# Substitutions in a nanobody against cystatin-B

The surface in question was a stretch of β-sheet and its neighbouring loops on cystatin-B, a cysteine protease inhibitor. All structures and binding outcomes here were computational estimates, and none was measured.

Target sequence: MVKNKAEELAGKNFDEFTAVEFRSQVVAGMNYLIKVRVGGEEYVHLLVFQPLPYEGKPPVLIRIQTSKHRDDDLVPF

Starting nanobody (VHH): QVQLVETGGGLVQAGGSLRLSCAASGRTFSNYNMAWFRQAPGTEREFVALIFPGGFPFYADSVKGRFVISRDNDKNMAYLQMNSLKSEDTAIYYCGAKSANGRGVVDSDSDYEYWGQGTQVTVSS

Modelled complex:
């Protein structure tokens, strides 16, 4: 689900898709910034928006940053 | 405080399935990421799967496609459906909880705030 959308936005398939770190950000719902390992030393950062629970809407992958490294900071984008 | 209790472990033949449950009691379950870790004798505790409050999951590569993590926020339950089990999946499985607010390290067991007692899963050949 999230992996497929991330691959679509990145324009390539990932051999691995393992979340390693996250941060949260309060909006009208919640933003999650998630660092995901997608290959040996290759990472991506995801911005996922989770609407408020009572809205009954699924989370949405908003943006992706590709070609990240393990020690790149998770910062809002 | 949050208390976690795992159930559903047992002995199963390779290729079989088991469903683990994690019952949470105490404070607000819906504010927590829920995770499963496992530990075989002589090894470190290993990340298996994580699910955010909104129900979106992440998996370790070793279980992707075979295990499905889910949650029911109304019942304060997290689940791990384990399919196509292999002998390598034999371990004690632990349910963990980490606040989804703020920052977290997904695959570090020391980052999780609450743990259950564990449930044994044994996969026979």
């Amino acid at each position: 689900m999230v992996k497929n959308k991330a691959e679509e936005l990145a324009g390539k398939n990932f051999d691995e898709f393992t979340a390693v770190e996250f941060r949260s950000q309060v909006v009208a719902g919640m933003n999650y910034l998630i660092k995901v390992r997608v290959g040996g030393e290759e990472y991506v950062h995801l911005l996922v928006f989770q609407p408020l629970p009572y809205e009954g809407k699924p989370p949405v992958l908003i943006r992706i940053q590709t070609s990240k490294h393990r020690d790149d900071d998770l910062v809002p984008f | 405080q949050v208390q976690l209790v795992e159930t559903g472990g047992g002995l199963v033949q390779a290729g079989g399935s088991l469903r683990l449950s994690c019952a949470a009691s105490g404070r607000t379950f819906s504010n927590y990421n829920m995770a499963w870790f496992r530990q075989a004798p002589g090894t470190e505790r290993e990340f298996v799967a994580l699910i955010f409050p909104g129900g979106f999951p992440f998996y370790a590569d070793s279980v992707k496609g075979r295990f499905v993590i889910s949650r029911d926020n109304d019942k304060n339950m997290a689940y791990l459906q384990m399919n196509s089990l292999k002998s390598e999946d034999t371990a004690i499985y632990y349910c963990g909880a980490k606040s989804a607010n703020g920052r977290g390290v997904v695959d570090s067991d020391s980052d999780y705030e609450y743990w259950g007692q564990g449930t044994q899963v044994t996969v026979s050949s």

Numbering runs sequentially along each chain, without an antibody scheme, and residues are the binder's unless labelled as the target's. Each variant was made from the parent, meaning the best design so far.

## 1. p.Phe52His/p.Phe56Leu

These CDR2 phenylalanines had no assignable contacts, since the starting design could not be placed reliably. The variant's predicted grip on the target loosened, and it was dropped. Its placement was also uncertain, leaving no structural explanation.

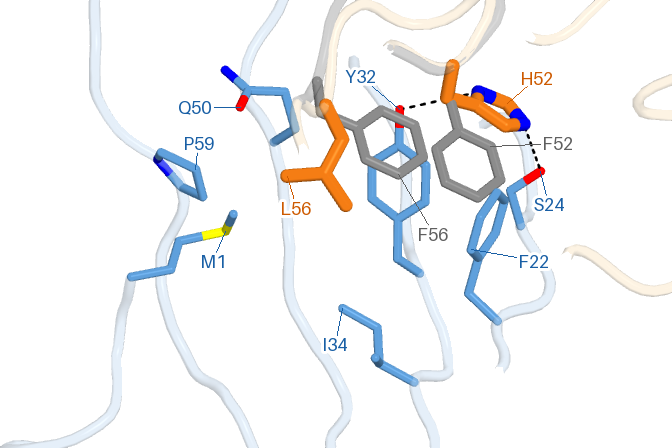
p.Phe52His/p.Phe56Leu near target Phe22, Tyr32 and Ile34, with the parent overlaid on the variant's pose, old side chains gray, new ones orange and target residues blue. The close-ups each come from a single predicted structure, whose polar contacts are dashed; the text follows the consensus of the predictions, so the two can differ.

## 2. p.Thr28Asn/p.Val105Lys

Thr28 in CDR1 and Val105 in CDR3 likewise had no known partners. With both substitutions introduced, modelled binding improved, and this became the parent.

A credible pose emerged, with Lys105 grazing target Val20 and Glu21 and Asn28 making no consistent contact. A positive charge near the glutamate may have helped, though neither substitution was tested alone.

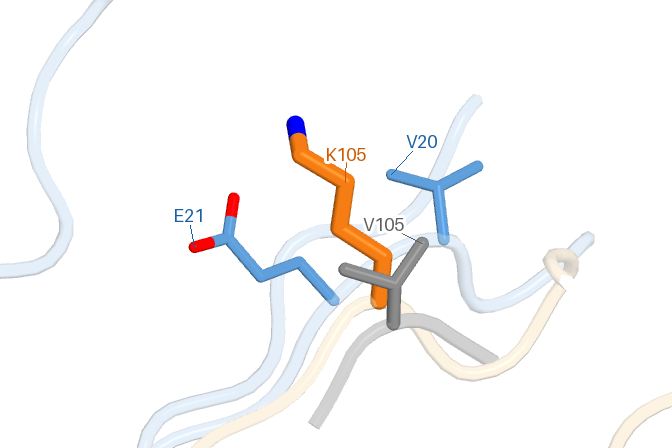
p.Val105Lys beside target Val20 and Glu21.

## 3. p.Arg103Ala/p.Gly104Phe

In CDR3, Arg103 formed a salt bridge with target Glu21 and lay against the like-charged target Arg23. Gly104 hydrogen-bonded to target Phe22, backbone to backbone. The computed change in binding was a large decrease, so the parent stayed.

No reliable pose remained. Losing the salt bridge, crowding the paired backbones with a ring, or both could have been responsible.

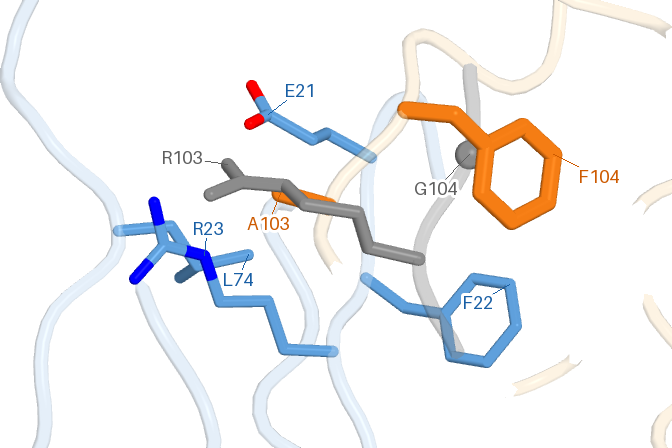
p.Arg103Ala/p.Gly104Phe beside target Glu21, Phe22 and Arg23.

## 4. p.Asn33Ile

Asn33 in CDR1 only brushed target Phe22. The variant's interface was predicted to bind better, and Ile33 was carried forward.

Ile33 packed against target Phe22, and Lys98 gained contact with the same residue. A hydrocarbon side chain probably suited that aromatic surface better than an amide, which is costly to bury without hydrogen-bond partners.

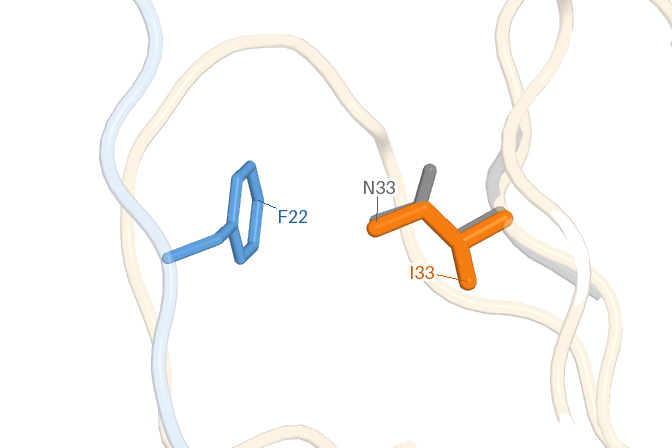
p.Asn33Ile beside target Phe22.

## 5. p.Ile33Val/p.Gly54Gln

Ile33 rested on target Phe22, while Gly54 in CDR2 skimmed target Gln50 and Pro59. Predicted affinity went down, and neither substitution was kept.

Val33 still reached target Phe22. Gln54 packed against target Gln50 and Pro59, adding a backbone hydrogen bond to the former, but Phe56 lost target Val2. The smaller valine or a displaced CDR2 may have outweighed the new contacts.

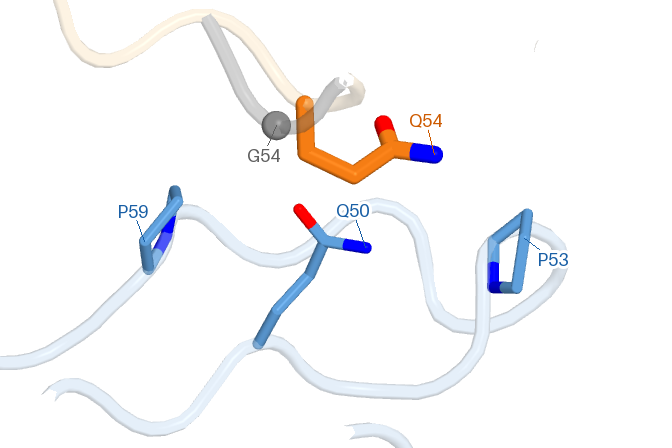
p.Gly54Gln near target Gln50 and Pro59.

## 6. p.Tyr59Arg/p.Gly102Trp

Tyr59 in CDR2 made a backbone hydrogen bond to target Thr18, and the backbone of Gly102 in CDR3 bonded to target Ser24. The modelled grip loosened, leaving the parent in place.

Trp102 kept its bonds, whereas Arg59 merely grazed target Phe17. Phe58 lost target Leu46, Lys64 lost target Asp15, and Ala100 traded target Tyr32 for target Phe22. This suggested disruption around position 59, although tryptophan could have contributed.

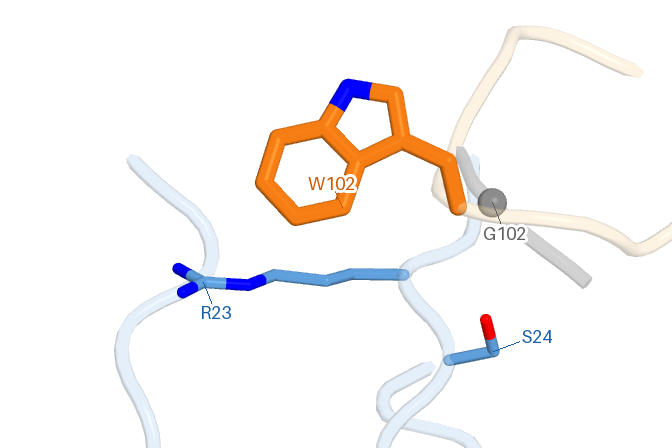
p.Gly102Trp beside target Arg23 and Ser24.

## 7. p.Ile33Asp/p.Phe52Tyr

Both original residues contacted target Phe22, and Phe52 also met target Tyr32 and Ile34. Introducing the pair greatly weakened predicted binding, and it was discarded.

The binder could no longer be placed with confidence. Burying a carboxylate or a hydroxyl in this hydrophobic patch was probably unfavorable.

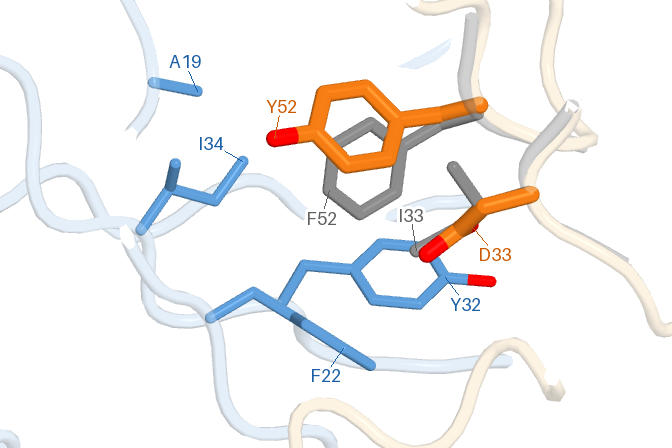
p.Ile33Asp/p.Phe52Tyr overlaid on the parent's pose, near target Phe22, Tyr32 and Ile34.

## 8. p.Phe58Met

Phe58 in CDR2 sat among target Phe17, Ala19, Ile34, Val36 and Leu46. The calculation returned a decrease in binding, so phenylalanine stayed.

Met58 missed target Ile34 and Leu46, and Phe56 lost target Tyr32. Tyr59 and Lys64 lost their hydrogen bonds, though Asp61 gained one to target Thr18. Flexible methionine apparently could not fill this broad patch as the ring had.

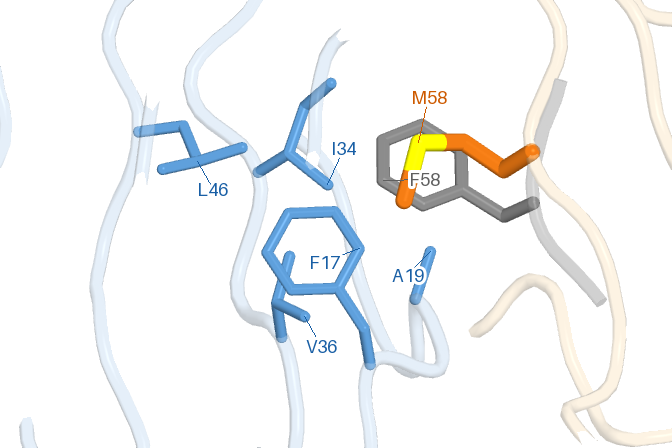
p.Phe58Met among target Phe17, Ala19, Ile34, Val36 and Leu46.

## 9. p.Phe52Tyr/p.Ala100Val

Phe52 and CDR3's Ala100 both touched target Tyr32, and Ala100 also made a backbone hydrogen bond to target Ser24. This interface was predicted to bind far worse, and the parent was retained.

No dependable pose survived. Both Tyr52 variants had now behaved this way, casting suspicion on the hydroxyl, but branched Val100 might also have caused crowding.

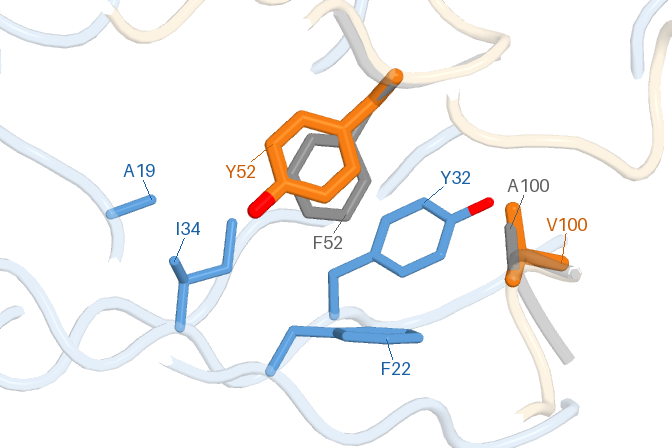
p.Phe52Tyr/p.Ala100Val overlaid on the parent's pose, near target Phe22, Tyr32 and Ile34.

## 10. p.Gly54Ala/p.Asp107Ser

Gly54 lightly touched target Gln50 and Pro59, and Asp107 in CDR3 leaned on target Val20. Predicted affinity fell, and the variant was set aside.

Ala54 packed more closely, but Ser107 only brushed target Ala19 and Val20, and Phe58 lost target Leu46. As with glutamine, a side chain at 54 may have shifted CDR2, or the reduced packing at 107 may have mattered.

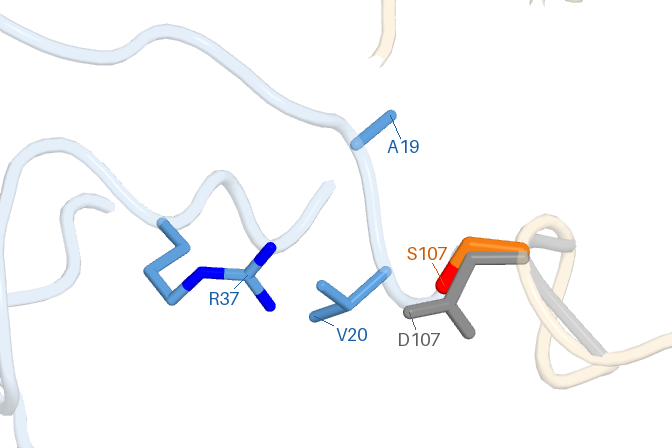
p.Asp107Ser near target Ala19, Val20 and Arg37.

## 11. p.Ser99Ile/p.Glu113Asp

In CDR3, Ser99 scarcely reached target Phe22, and Glu113 had no regular target partner. The predicted grip tightened, and this variant became the parent.

Neither new residue added contacts, but Asn101 gained a hydrogen bond to target Ser24 and packing against target Met30. The benefit was plausibly indirect, through loop shape, and could not be assigned to either substitution.

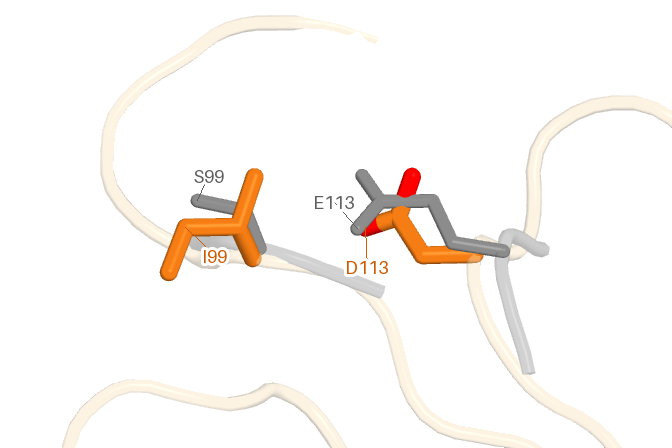
p.Ser99Ile/p.Glu113Asp, with no target residue close enough to draw.

## 12. p.Phe56Tyr

Phe56 contacted target Val2, Tyr32, Ile34, Val48 and Pro59. With tyrosine introduced into the parent, computed binding weakened, so Phe56 stayed.

Tyr56 lost target Tyr32 and Ile34 while keeping the other partners. The ring probably shifted to accommodate its hydroxyl in these largely nonpolar surroundings.

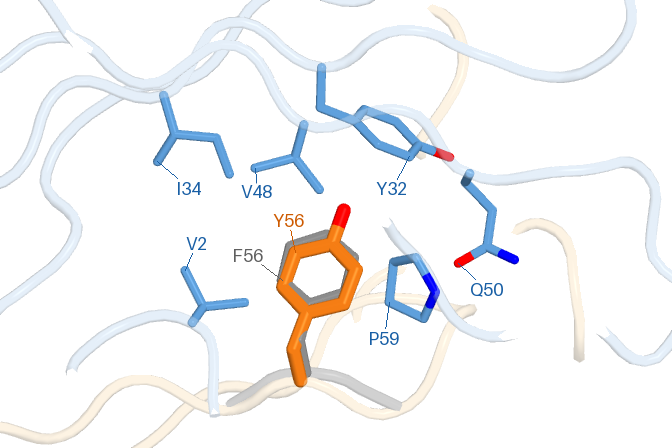
p.Phe56Tyr among target Val2, Tyr32, Ile34, Val48 and Pro59.

## 13. p.Val106Leu

Val106 in CDR3 covered target Ala19, Val20 and Phe22, pairing its backbone with that of target Val20. Essentially no change in binding was predicted, and valine was retained.

Leu106 preserved those interactions and reached target Glu21, while Asp107 gained a salt bridge with target Arg37. The site seemed to tolerate a larger aliphatic residue, but the extra contacts brought no evident benefit.

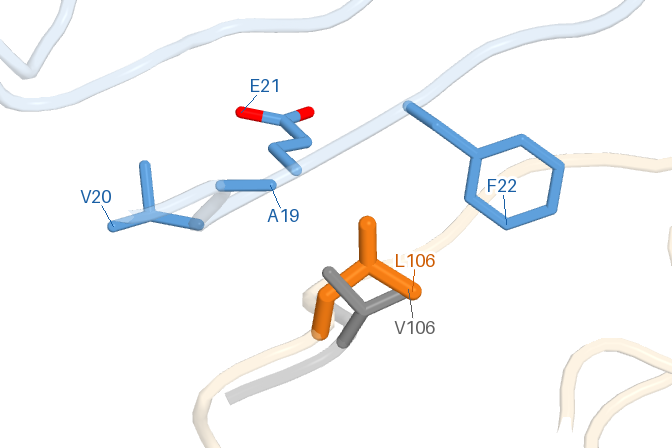
p.Val106Leu beside target Ala19, Val20, Glu21 and Phe22.

## 14. p.Phe52Trp/p.Gly104Asn

Phe52 nestled against target Phe22, Tyr32 and Ile34, while Gly104 bonded to the backbone of target Phe22. The modelled interface bound far worse, and the pair was rejected.

There was no trustworthy pose. Tryptophan may have been too bulky, or position 104 may have needed glycine's small size and flexibility.

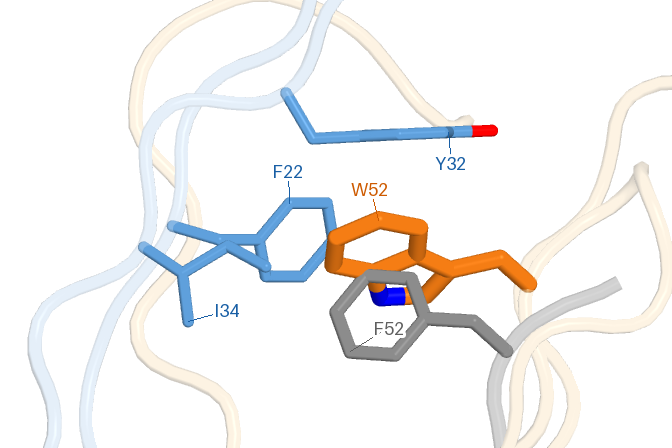
p.Phe52Trp near target Phe22, Tyr32 and Ile34.

## 15. p.Gly102Ile/p.Asp107Ile

Gly102 hydrogen-bonded to target Ser24, and Asp107 touched target Val20. Predicted affinity dropped sharply, so the parent stood.

Ile107 still met target Val20, and Lys105 gained packing against target Glu21. However, Ile102 lost its hydrogen bonds, Asn101 lost its hold on target Ser24 and Met30, and Phe58 lost target Leu46. Since Trp102 had kept the bonds, β-branching seemed a likelier problem than size, though Ile107 could have contributed.

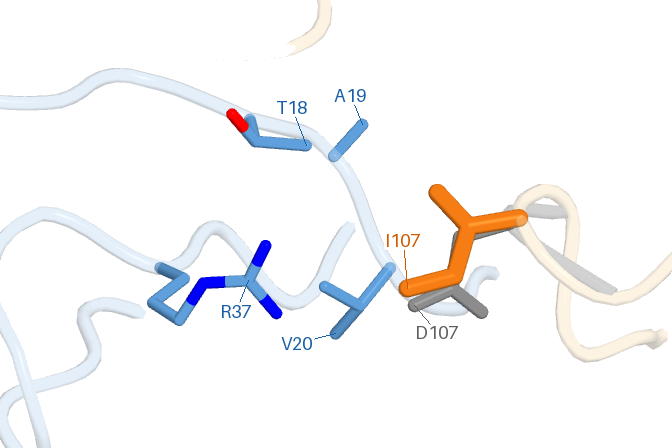
p.Asp107Ile near target Thr18, Ala19, Val20 and Arg37.

## 16. p.Ser30Gly/p.Asn101Gly

Ser30 in CDR1 had no persistent contact, whereas Asn101 engaged target Ser24 and Met30. The predicted grip loosened, and neither glycine was kept.

Gly30 remained unengaged, Gly101 only skimmed target Phe22 and Ser24, and Ala100 lost its hydrogen bond. Removing the amide and making the loops more flexible were both plausible costs.

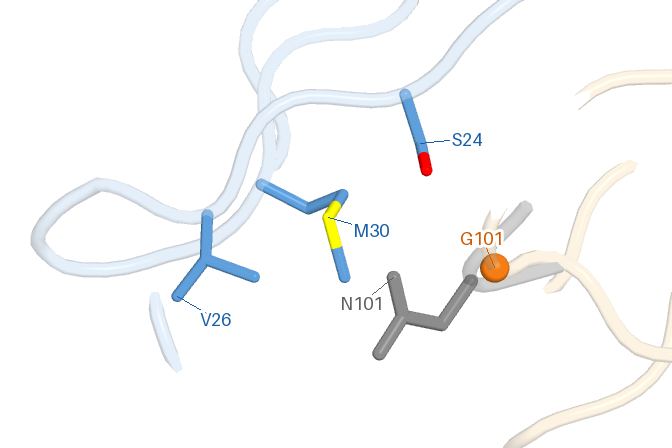
p.Asn101Gly near target Ser24, Val26 and Met30.

## 17. p.Phe52Met/p.Gly102Ala

Phe52 lay against target Phe22, Tyr32 and Ile34, and Gly102 paired with target Ser24. Introducing these substitutions severely weakened computed binding, and the parent was kept.

The pose became uncertain. Loss of aromatic packing or strain in CDR3 could have explained it.

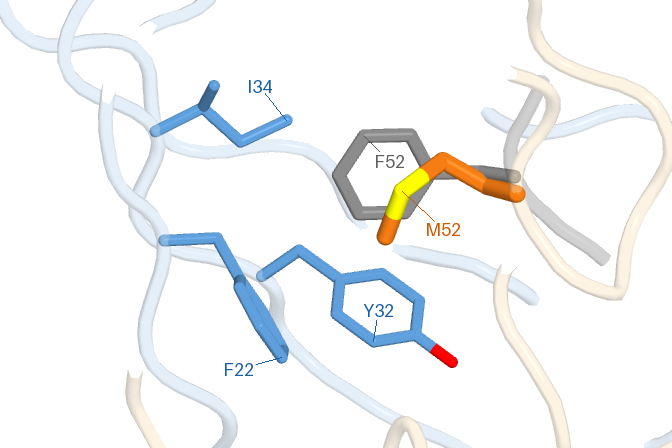
p.Phe52Met near target Phe22, Tyr32 and Ile34.

## What this target wants from a binder

The best design was variant 11, carrying p.Thr28Asn/p.Asn33Ile/p.Ser99Ile/p.Val105Lys/p.Glu113Asp. It was predicted to bind far better than the start, with moderate confidence in its interface.

Final sequence: QVQLVETGGGLVQAGGSLRLSCAASGRNFSNYIMAWFRQAPGTEREFVALIFPGGFPFYADSVKGRFVISRDNDKNMAYLQMNSLKSEDTAIYYCGAKIANGRGKVDSDSDYDYWGQGTQVTVSS

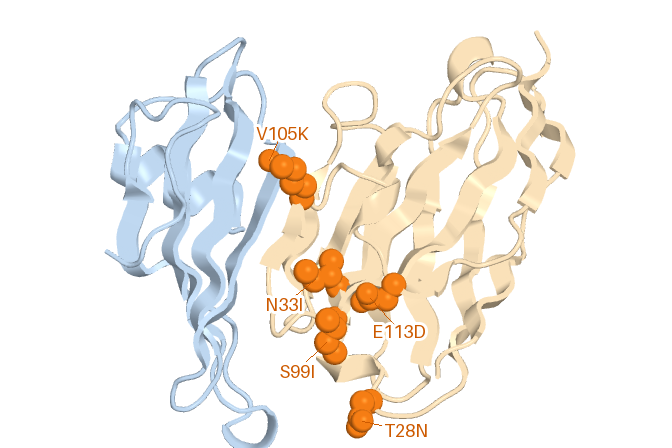
The final complex, with the target pale blue, the binder pale orange and side chains that differ from the start as orange spheres.

The predictions favored hydrophobic cover for the sheet: Ile33 and Phe52 against target Phe22, Phe56 across target Tyr32, Ile34 and Val48, and Phe58 among target Phe17, Val36 and Leu46. Single substitutions supported isoleucine at 33 and phenylalanine at 56 and 58, while the case for Phe52 rested on paired changes.

They also favored a CDR3 backbone bonded along target Val20, Phe22 and Ser24, with valine or leucine at 106 and, on paired evidence, glycine at 102 and 104 and asparagine at 101. In the final model, Lys105 supplied the salt bridge to target Glu21.

The models argued against adding polarity to the hydrophobic patch, replacing its phenylalanines, or enlarging the interface glycines. Extra local contacts brought no predicted gain when the CDR2 rings lost packing elsewhere.